# Nanobody variants against a Weeksellaceae oxidoreductase molybdopterin-binding domain-containing protein

The target is an oxidoreductase molybdopterin-binding domain-containing protein from Weeksellaceae.

Target sequence: MKKIQILIFLFVFSSAFSQSDFKLKVSGDVLHPLEFTLSDLSKLKHKNASLKDKDGNTHIYSGIALQDILLKAGVPSGKELHGENLSKYLLVKCTDGYQVLFSLAELDPSIADKNIIIADSVDGKPLPDAKGPLRIVAEGEKKPARSPYQVAALVIGKINK

Starting nanobody: EVKLVESGGGLVQPGGSLRLSCAASGFTVTRYTMGWYRQTPGKQRDLVADIKGFGSTSYGDSVKGRFTISRDNTKNTVYLQMNSLKPEDTAVYYCAAKRENYDDKDYWGQGTQVTVSS

This is the structural model for those sequences.
Amino acid sequence: MKKIQILIFLFVFSSAFSQSDFKLKVSGDVLHPLEFTLSDLSKLKHKNASLKDKDGNTHIYSGIALQDILLKAGVPSGKELHGENLSKYLLVKCTDGYQVLFSLAELDPSIADKNIIIADSVDGKPLPDAKGPLRIVAEGEKKPARSPYQVAALVIGKINK
Amino acid sequence: EVKLVESGGGLVQPGGSLRLSCAASGFTVTRYTMGWYRQTPGKQRDLVADIKGFGSTSYGDSVKGRFTISRDNTKNTVYLQMNSLKPEDTAVYYCAAKRENYDDKDYWGQGTQVTVSS
């Protein structure tokens, strides 16, 4: 009888104890509407992005490239991102009513060299409970105005005439 | 004008219950993280419970399992149900409204006194 099995229960359940049935919703002009739990997101490929926060310090965020989420929803990318698809956008919605917008082009590595992630951790730890569970981190912008906290939904839309 | 009005405080015996209400005007409660904080003389305000816009809740360790935060969106009101009250729950209880993505201040009510004594 070995103690190895007991150590599995010592995993920190920080995400599981966020005290909600949180789901990130992906909807709008998509082929595959999606809902992700925090557990679903934790299993996806993560990458780093840095941001200078209001405290004057640079912090390292870890999360999923926004483009990778959109690809799972069947959003036009690469060769498909031309013509009328260039007028499509991502609307990021936060629980407090804050919203920010990205073009599909600026999120697509075939067009733009930007690092924009949806982050679930900062400096090796989960986001603070008051600010989490998810943040957009748009690396390289002079102000973090497009890097909102408390992200709840990703909505794809198109500019109409 | 933003306004938070607490009510429901009072004197109660140990083991008793109280229900606090926070009526909000000038904003919609689902656009804020609404919370209850408490303060005893000589100490800082401590988080008791909060509820985020999408409905998730957090509780202070000393009140878990005894207190429940809830929200009635049609009345724009937040509640704190306090059960199994103890003398150490004696404090002034404040309602607060906070947003993380806007450059605006936190809003606070005037507070309501809760006293738990035999």

Every structure and binding outcome here comes from computation, not from experiment.

## Step 1: S56A

The first substitution removes the hydroxyl from the binder's S56, a CDR2 residue that only grazes target S18 and Q19. Predicted affinity stays about level, and the starting design remains the running best. A56 has no consistent partner, so the hydroxyl probably contributes little. Elsewhere, binder T33 and K52 gain hydrogen bonds while binder E100 loses its salt bridge.

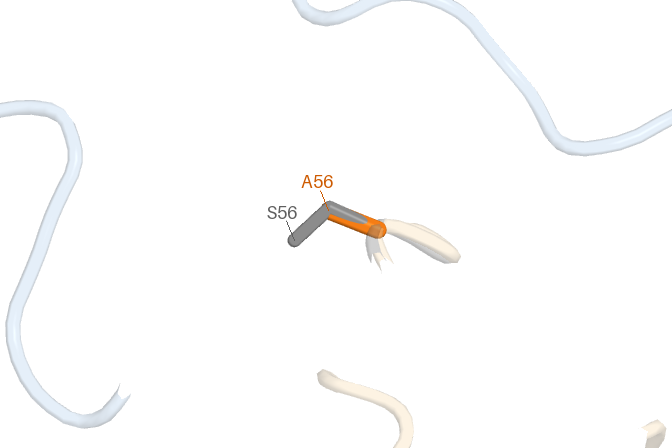
S56A, with the old side chain gray and the new one orange; target residues, blue in close-ups, are too distant to appear here. Each close-up shows one of several predicted models, with close polar atoms joined by dashes; the description keeps to bonds found in a majority of the models.

## Step 2: K52H

Binder K52, also in CDR2, rests against target D129 and here becomes histidine. The substitution is expected to make little difference and is not kept. H52 touches both D129 and A130 in that target loop. Since histidine is mostly neutral, lysine's positive charge seems dispensable, even beside an aspartate.

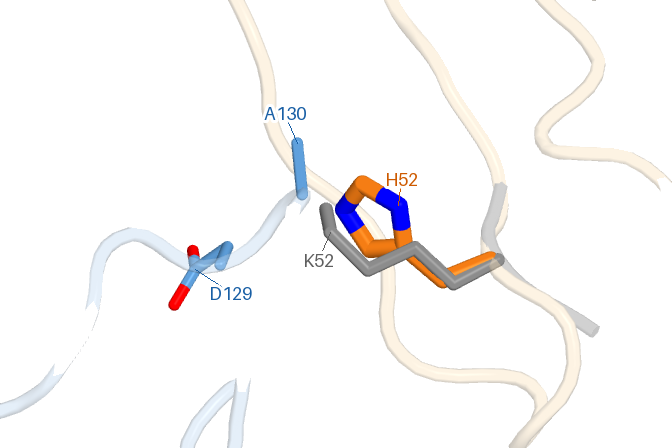
K52H beside target D129 and A130.

## Step 3: S56H

Histidine replaces binder S56, putting a polar ring where serine brushes target S18 and Q19. Predicted binding hardly moves, so serine stays. H56 hydrogen-bonds to target S18 and binder K52 gains contacts, but binder R31 loses its packing against target D96. These gains and losses may offset each other.

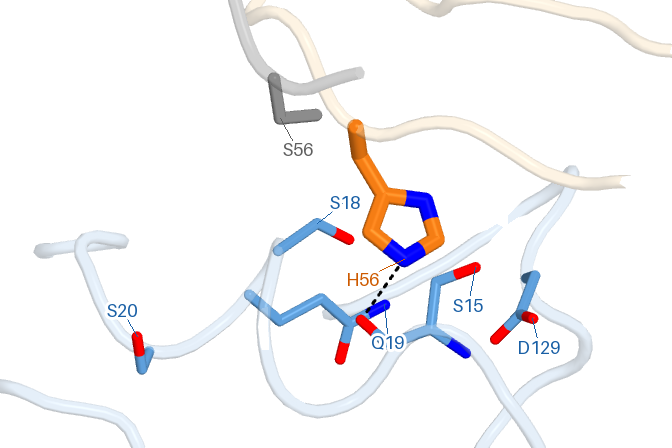
S56H with target S15, S18, Q19, S20 and D129.

## Step 4: Y102Q

In CDR3, binder Y102 lies against target D96, G97 and Y98 and hydrogen-bonds to the strand backbone at G97 and Y98. With glutamine there, predicted affinity falls, and tyrosine is retained. The variant cannot be placed reliably on the target. Glutamine can form hydrogen bonds too, so the missing ingredient may be the broad, rigid ring.

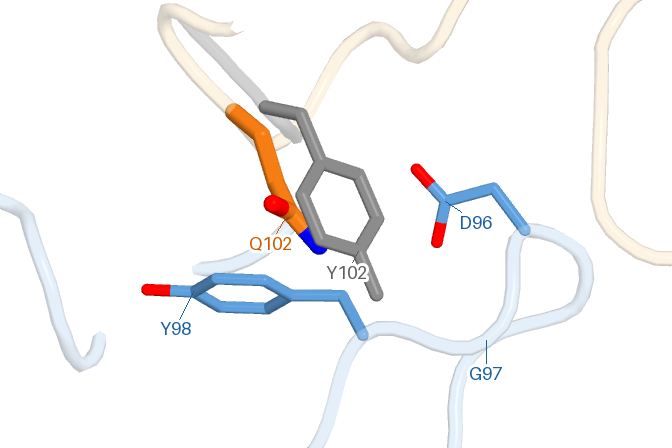
Y102Q near target D96, G97 and Y98.

## Step 5: N101I

Binder N101 nestles among target D96, Y98, P148 and Y149, hydrogen-bonding to D96 and the backbone of Y149. Changing it to isoleucine is predicted to impair binding, so the running best stands. The new pose is uncertain, but a branched hydrocarbon cannot reproduce an amide's hydrogen bonds, which is a likely cause.

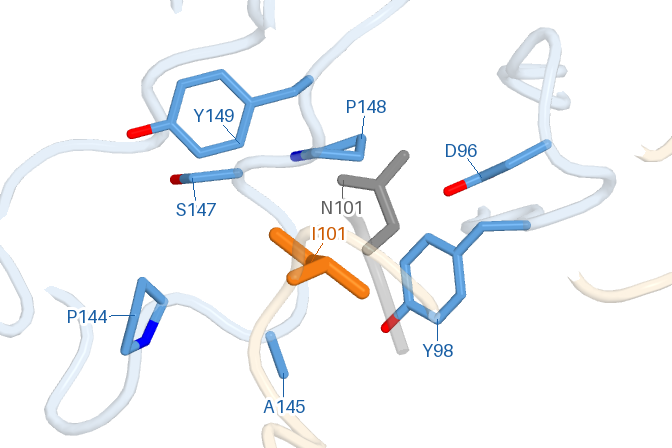
N101I among target residues including D96, Y98, P148 and Y149.

## Step 6: R99H

This step puts histidine in place of binder R99, which leans on target D96 from CDR3. The substitution is expected to hurt and is dropped. No dependable arrangement of the complex emerges. Arginine's reach and positive charge may suit the acidic neighbor, although the starting model shows packing rather than a salt bridge.

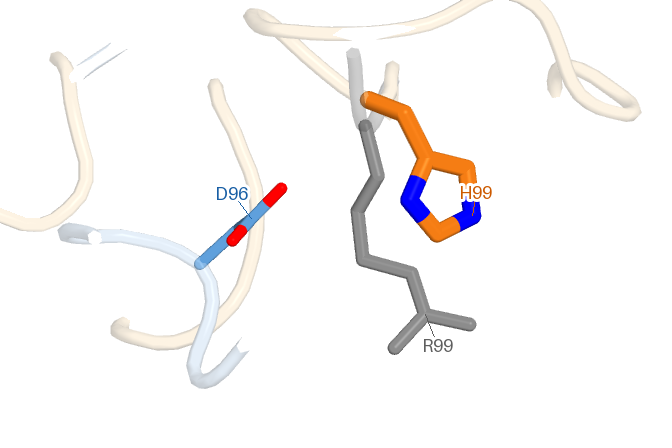
R99H overlaid on the earlier pose, next to target D96.

## Step 7: N101F

Phenylalanine now takes the place of binder N101, the hydrogen-bond partner of target D96 and Y149. Predicted affinity falls, and asparagine stays. The variant's contacts are unresolved. Although target tyrosines lie nearby, an aromatic ring apparently cannot stand in for a compact polar group.

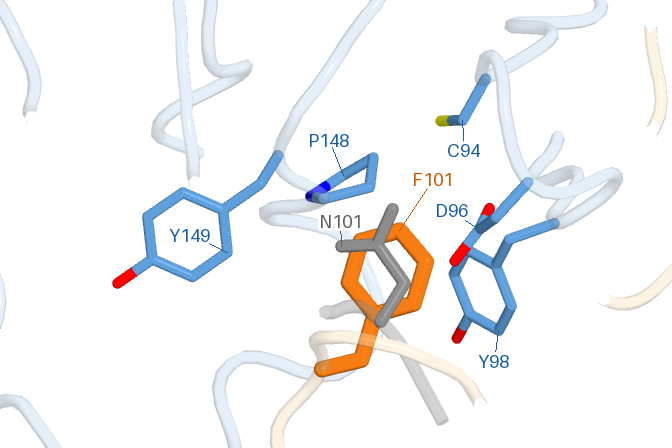
N101F with target C94, D96, Y98, P148 and Y149.

## Step 8: E100F

Binder E100, in CDR3, contacts target K131 and Y149 and forms a salt bridge with that lysine. Replacing it with phenylalanine is predicted to improve binding, and this variant becomes the running best.

F100 sits against target A130 and K131. The salt bridge is gone, as is a backbone hydrogen bond from binder N101 to target D96. Covering the alanine and the lysine's hydrocarbon stem is plausibly worth more than a charge pair that competes with water.

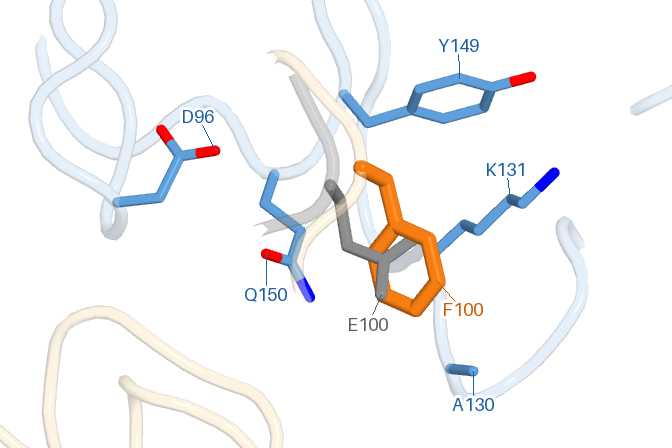
E100F with target D96, A130, K131, Y149 and Q150.

## Step 9: S56T

With E100F in place, binder S56 just skims target Q19, and threonine adds a methyl group to it. Predicted affinity is essentially unchanged, so the substitution is left out. T56 makes only glancing contact with target S20, suggesting that the extra methyl reaches no useful surface.

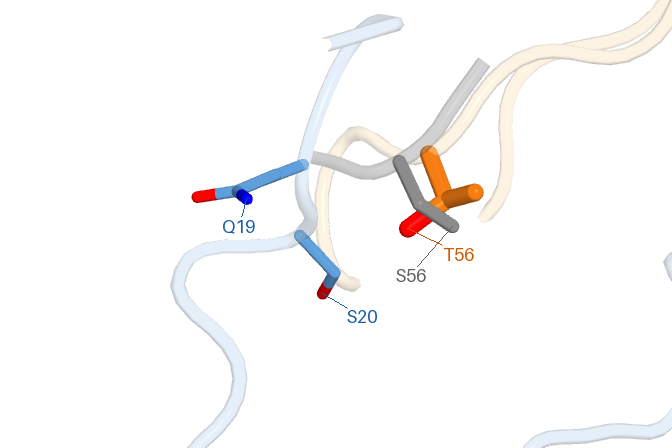
S56T near target Q19 and S20.

## Step 10: N101W

Tryptophan replaces binder N101, which still hydrogen-bonds to target D96 and the Y149 backbone. Predicted affinity falls sharply, and the variant is set aside without a trustworthy pose. As with isoleucine and phenylalanine, the amide is lost, and the still larger side chain probably adds crowding.

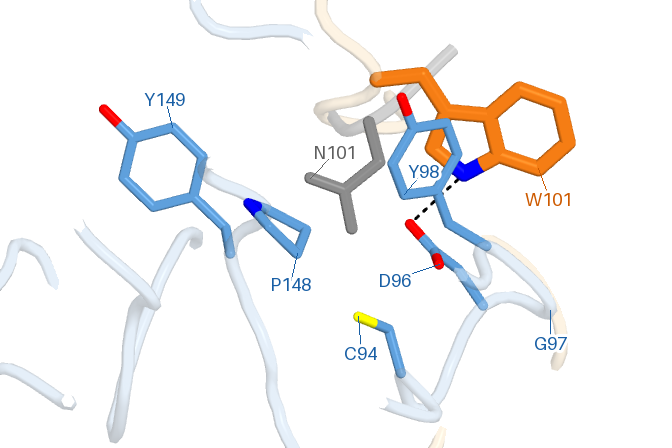
N101W amid target residues including D96, Y98, P148 and Y149.

## Step 11: T33L

In the running best, T33 of the binder's CDR1 hydrogen-bonds to target Q150 and the backbone of A130. Leucine here is expected to hurt badly, so threonine remains. How the variant would sit is unclear, but leucine lacks a hydroxyl for those bonds and may be too bulky for the space.

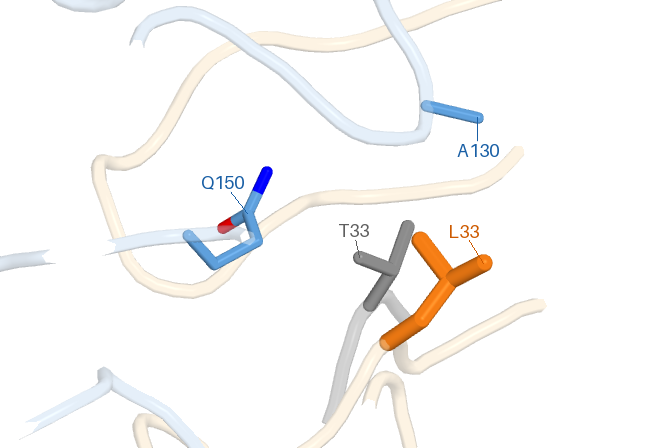
T33L beside target A130 and Q150.

## Step 12: K52S

Binder K52, which now touches target A130 and hydrogen-bonds to the D129 backbone, is shortened to serine. Predicted affinity rises, making E100F + K52S the running best.

S52 itself only brushes target D129, A130 and Q150. However, binder T33 gains packing against target A130, and binder F100 against target Y149. A small residue may let its neighbors settle closer, which the bulkier histidine of step 2 might not allow.

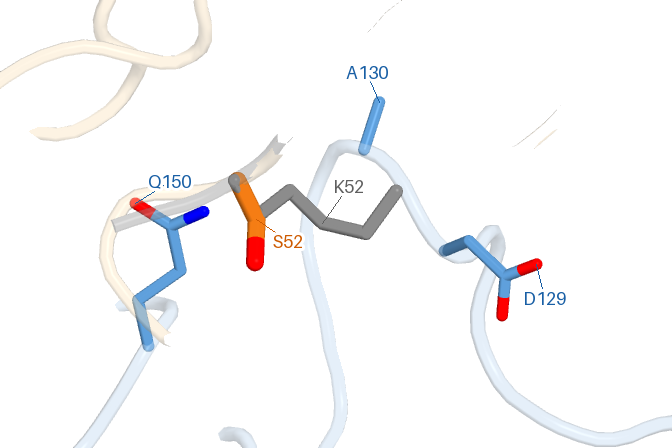
K52S with target D129, A130 and Q150.

## Step 13: F100T

Binder F100 now spans target A130, K131 and Y149. Swapping it for threonine is predicted to impair binding severely, and the ring stays. The modelled placement is too doubtful to read contacts from, but a short, branched side chain probably cannot bridge these target loops.

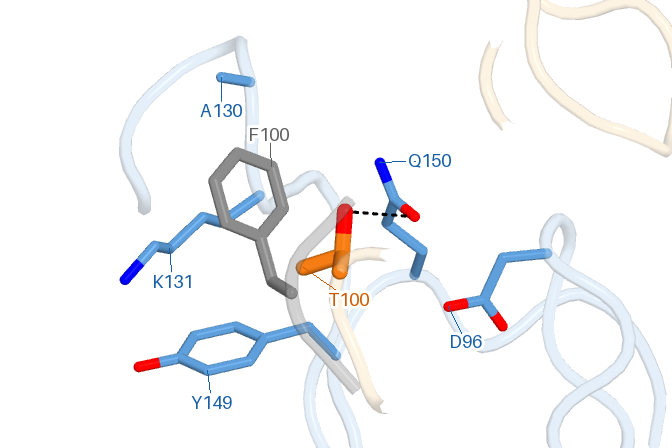
F100T with target D96, A130, K131, Y149 and Q150.

## Step 14: F100Y

Tyrosine adds a hydroxyl to binder F100, the ring lying against target A130, K131 and Y149. Predicted binding is about the same, and the running best keeps phenylalanine. Y100 has the same partners, which suggests that the ring does the work and the hydroxyl is merely tolerated.

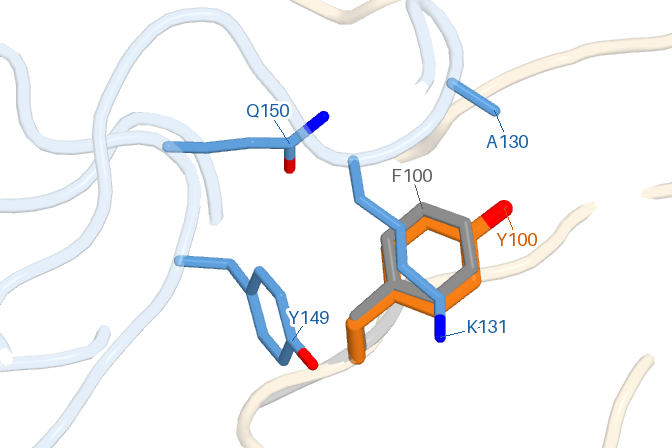
F100Y alongside target A130, K131, Y149 and Q150.

## Step 15: F100P

Next, proline replaces binder F100 at its contact with target A130, K131 and Y149. The substitution is expected to hurt and is not carried forward. P100 meets target D96 and Q150 instead. Binder N101 regains its backbone bond to target D96, but binder R31 and Y102 lose hydrogen bonds to the target backbone. Besides giving up the aromatic surface, proline may reshape CDR3.

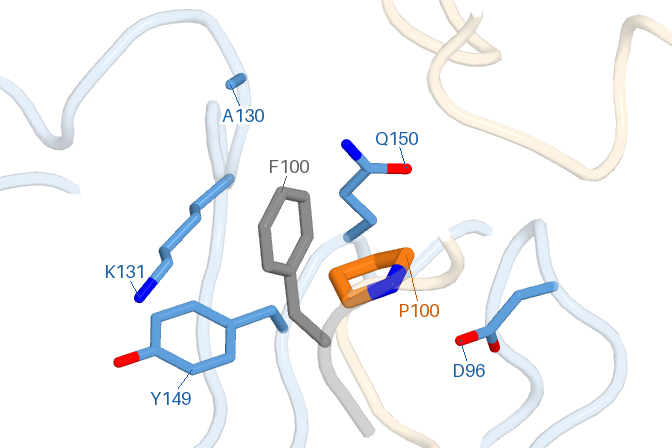
F100P with target D96, A130, K131, Y149 and Q150.

## Step 16: S56I

Binder S56, at this point in faint contact with target D129, becomes isoleucine. Predicted affinity rises markedly, and the running best is now E100F + K52S + S56I.

I56 presses against target D129 and P133. A larger nonpolar side chain seems able to cover the proline, which alanine, threonine and histidine do not do. Those variants all still carry binder K52, though, so the gain could partly depend on K52S.

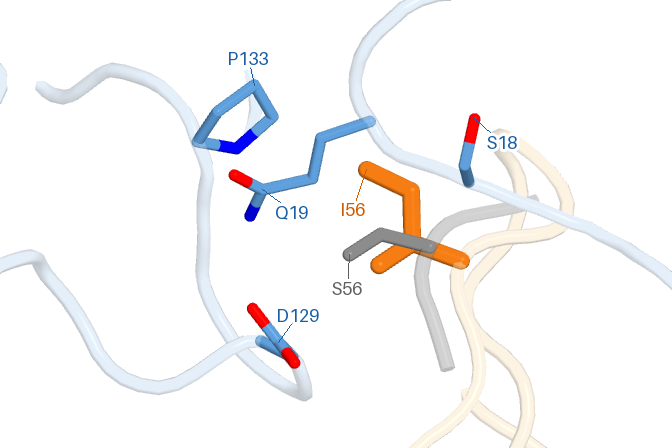
S56I with target S18, Q19, D129 and P133.

## Step 17: F54G

From CDR2, binder F54 contacts target F22, T95, P133, Q150 and A152. Glycine removes its side chain entirely. Predicted affinity falls steeply, so phenylalanine is retained. G54 scarcely reaches target T95, and binder I56 loses its packing against target D129. The ring likely anchors CDR2 on this largely nonpolar patch, and glycine may also loosen the loop.

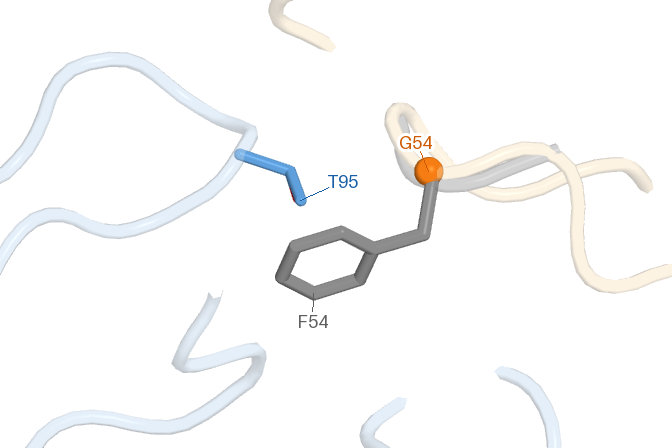
F54G near target T95.

## Step 18: D50V

Valine replaces binder D50, a CDR2 residue in marginal contact with target A130. Predicted affinity holds roughly steady, and the running best is unchanged. V50 does pack against the alanine, and the contacts do not explain why this brings no gain.

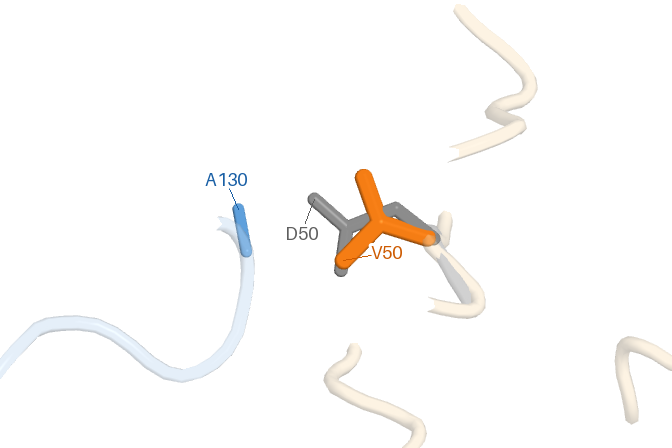
D50V beside target A130.

## What this target wants from a binder

The best design overall is K52S + S56I + E100F. It is predicted to bind far better than the start, and its interface is modelled with confidence.

Final nanobody: EVKLVESGGGLVQPGGSLRLSCAASGFTVTRYTMGWYRQTPGKQRDLVADISGFGITSYGDSVKGRFTISRDNTKNTVYLQMNSLKPEDTAVYYCAAKRFNYDDKDYWGQGTQVTVSS

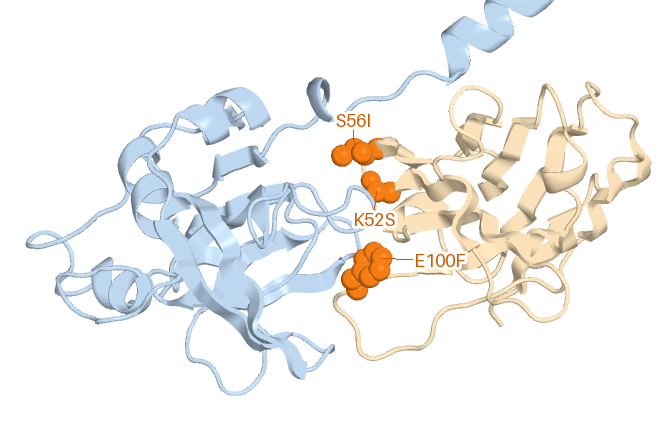
The final complex, with the target pale blue, the binder pale orange and the substituted side chains as orange spheres.

In the binder's CDR3, the predictions favor phenylalanine or tyrosine at 100 against target A130, K131 and Y149, followed by a compact, hydrogen-bonding N101 and by Y102 along the target strand. Arginine is preferred to histidine at 99. Binder D103 forms a salt bridge with target K54, and binder R31 contacts target D96, but neither is varied here.

In CDR1 and CDR2, they favor a small hydroxyl-bearing residue at 33, an aromatic F54 against target F22 and P133, and nonpolar I56 against the same proline, with a small serine at 52. They argue against bulky hydrophobic residues at binder positions 33 and 101, against threonine or proline at 100, and against removing the rings at 54 and 102.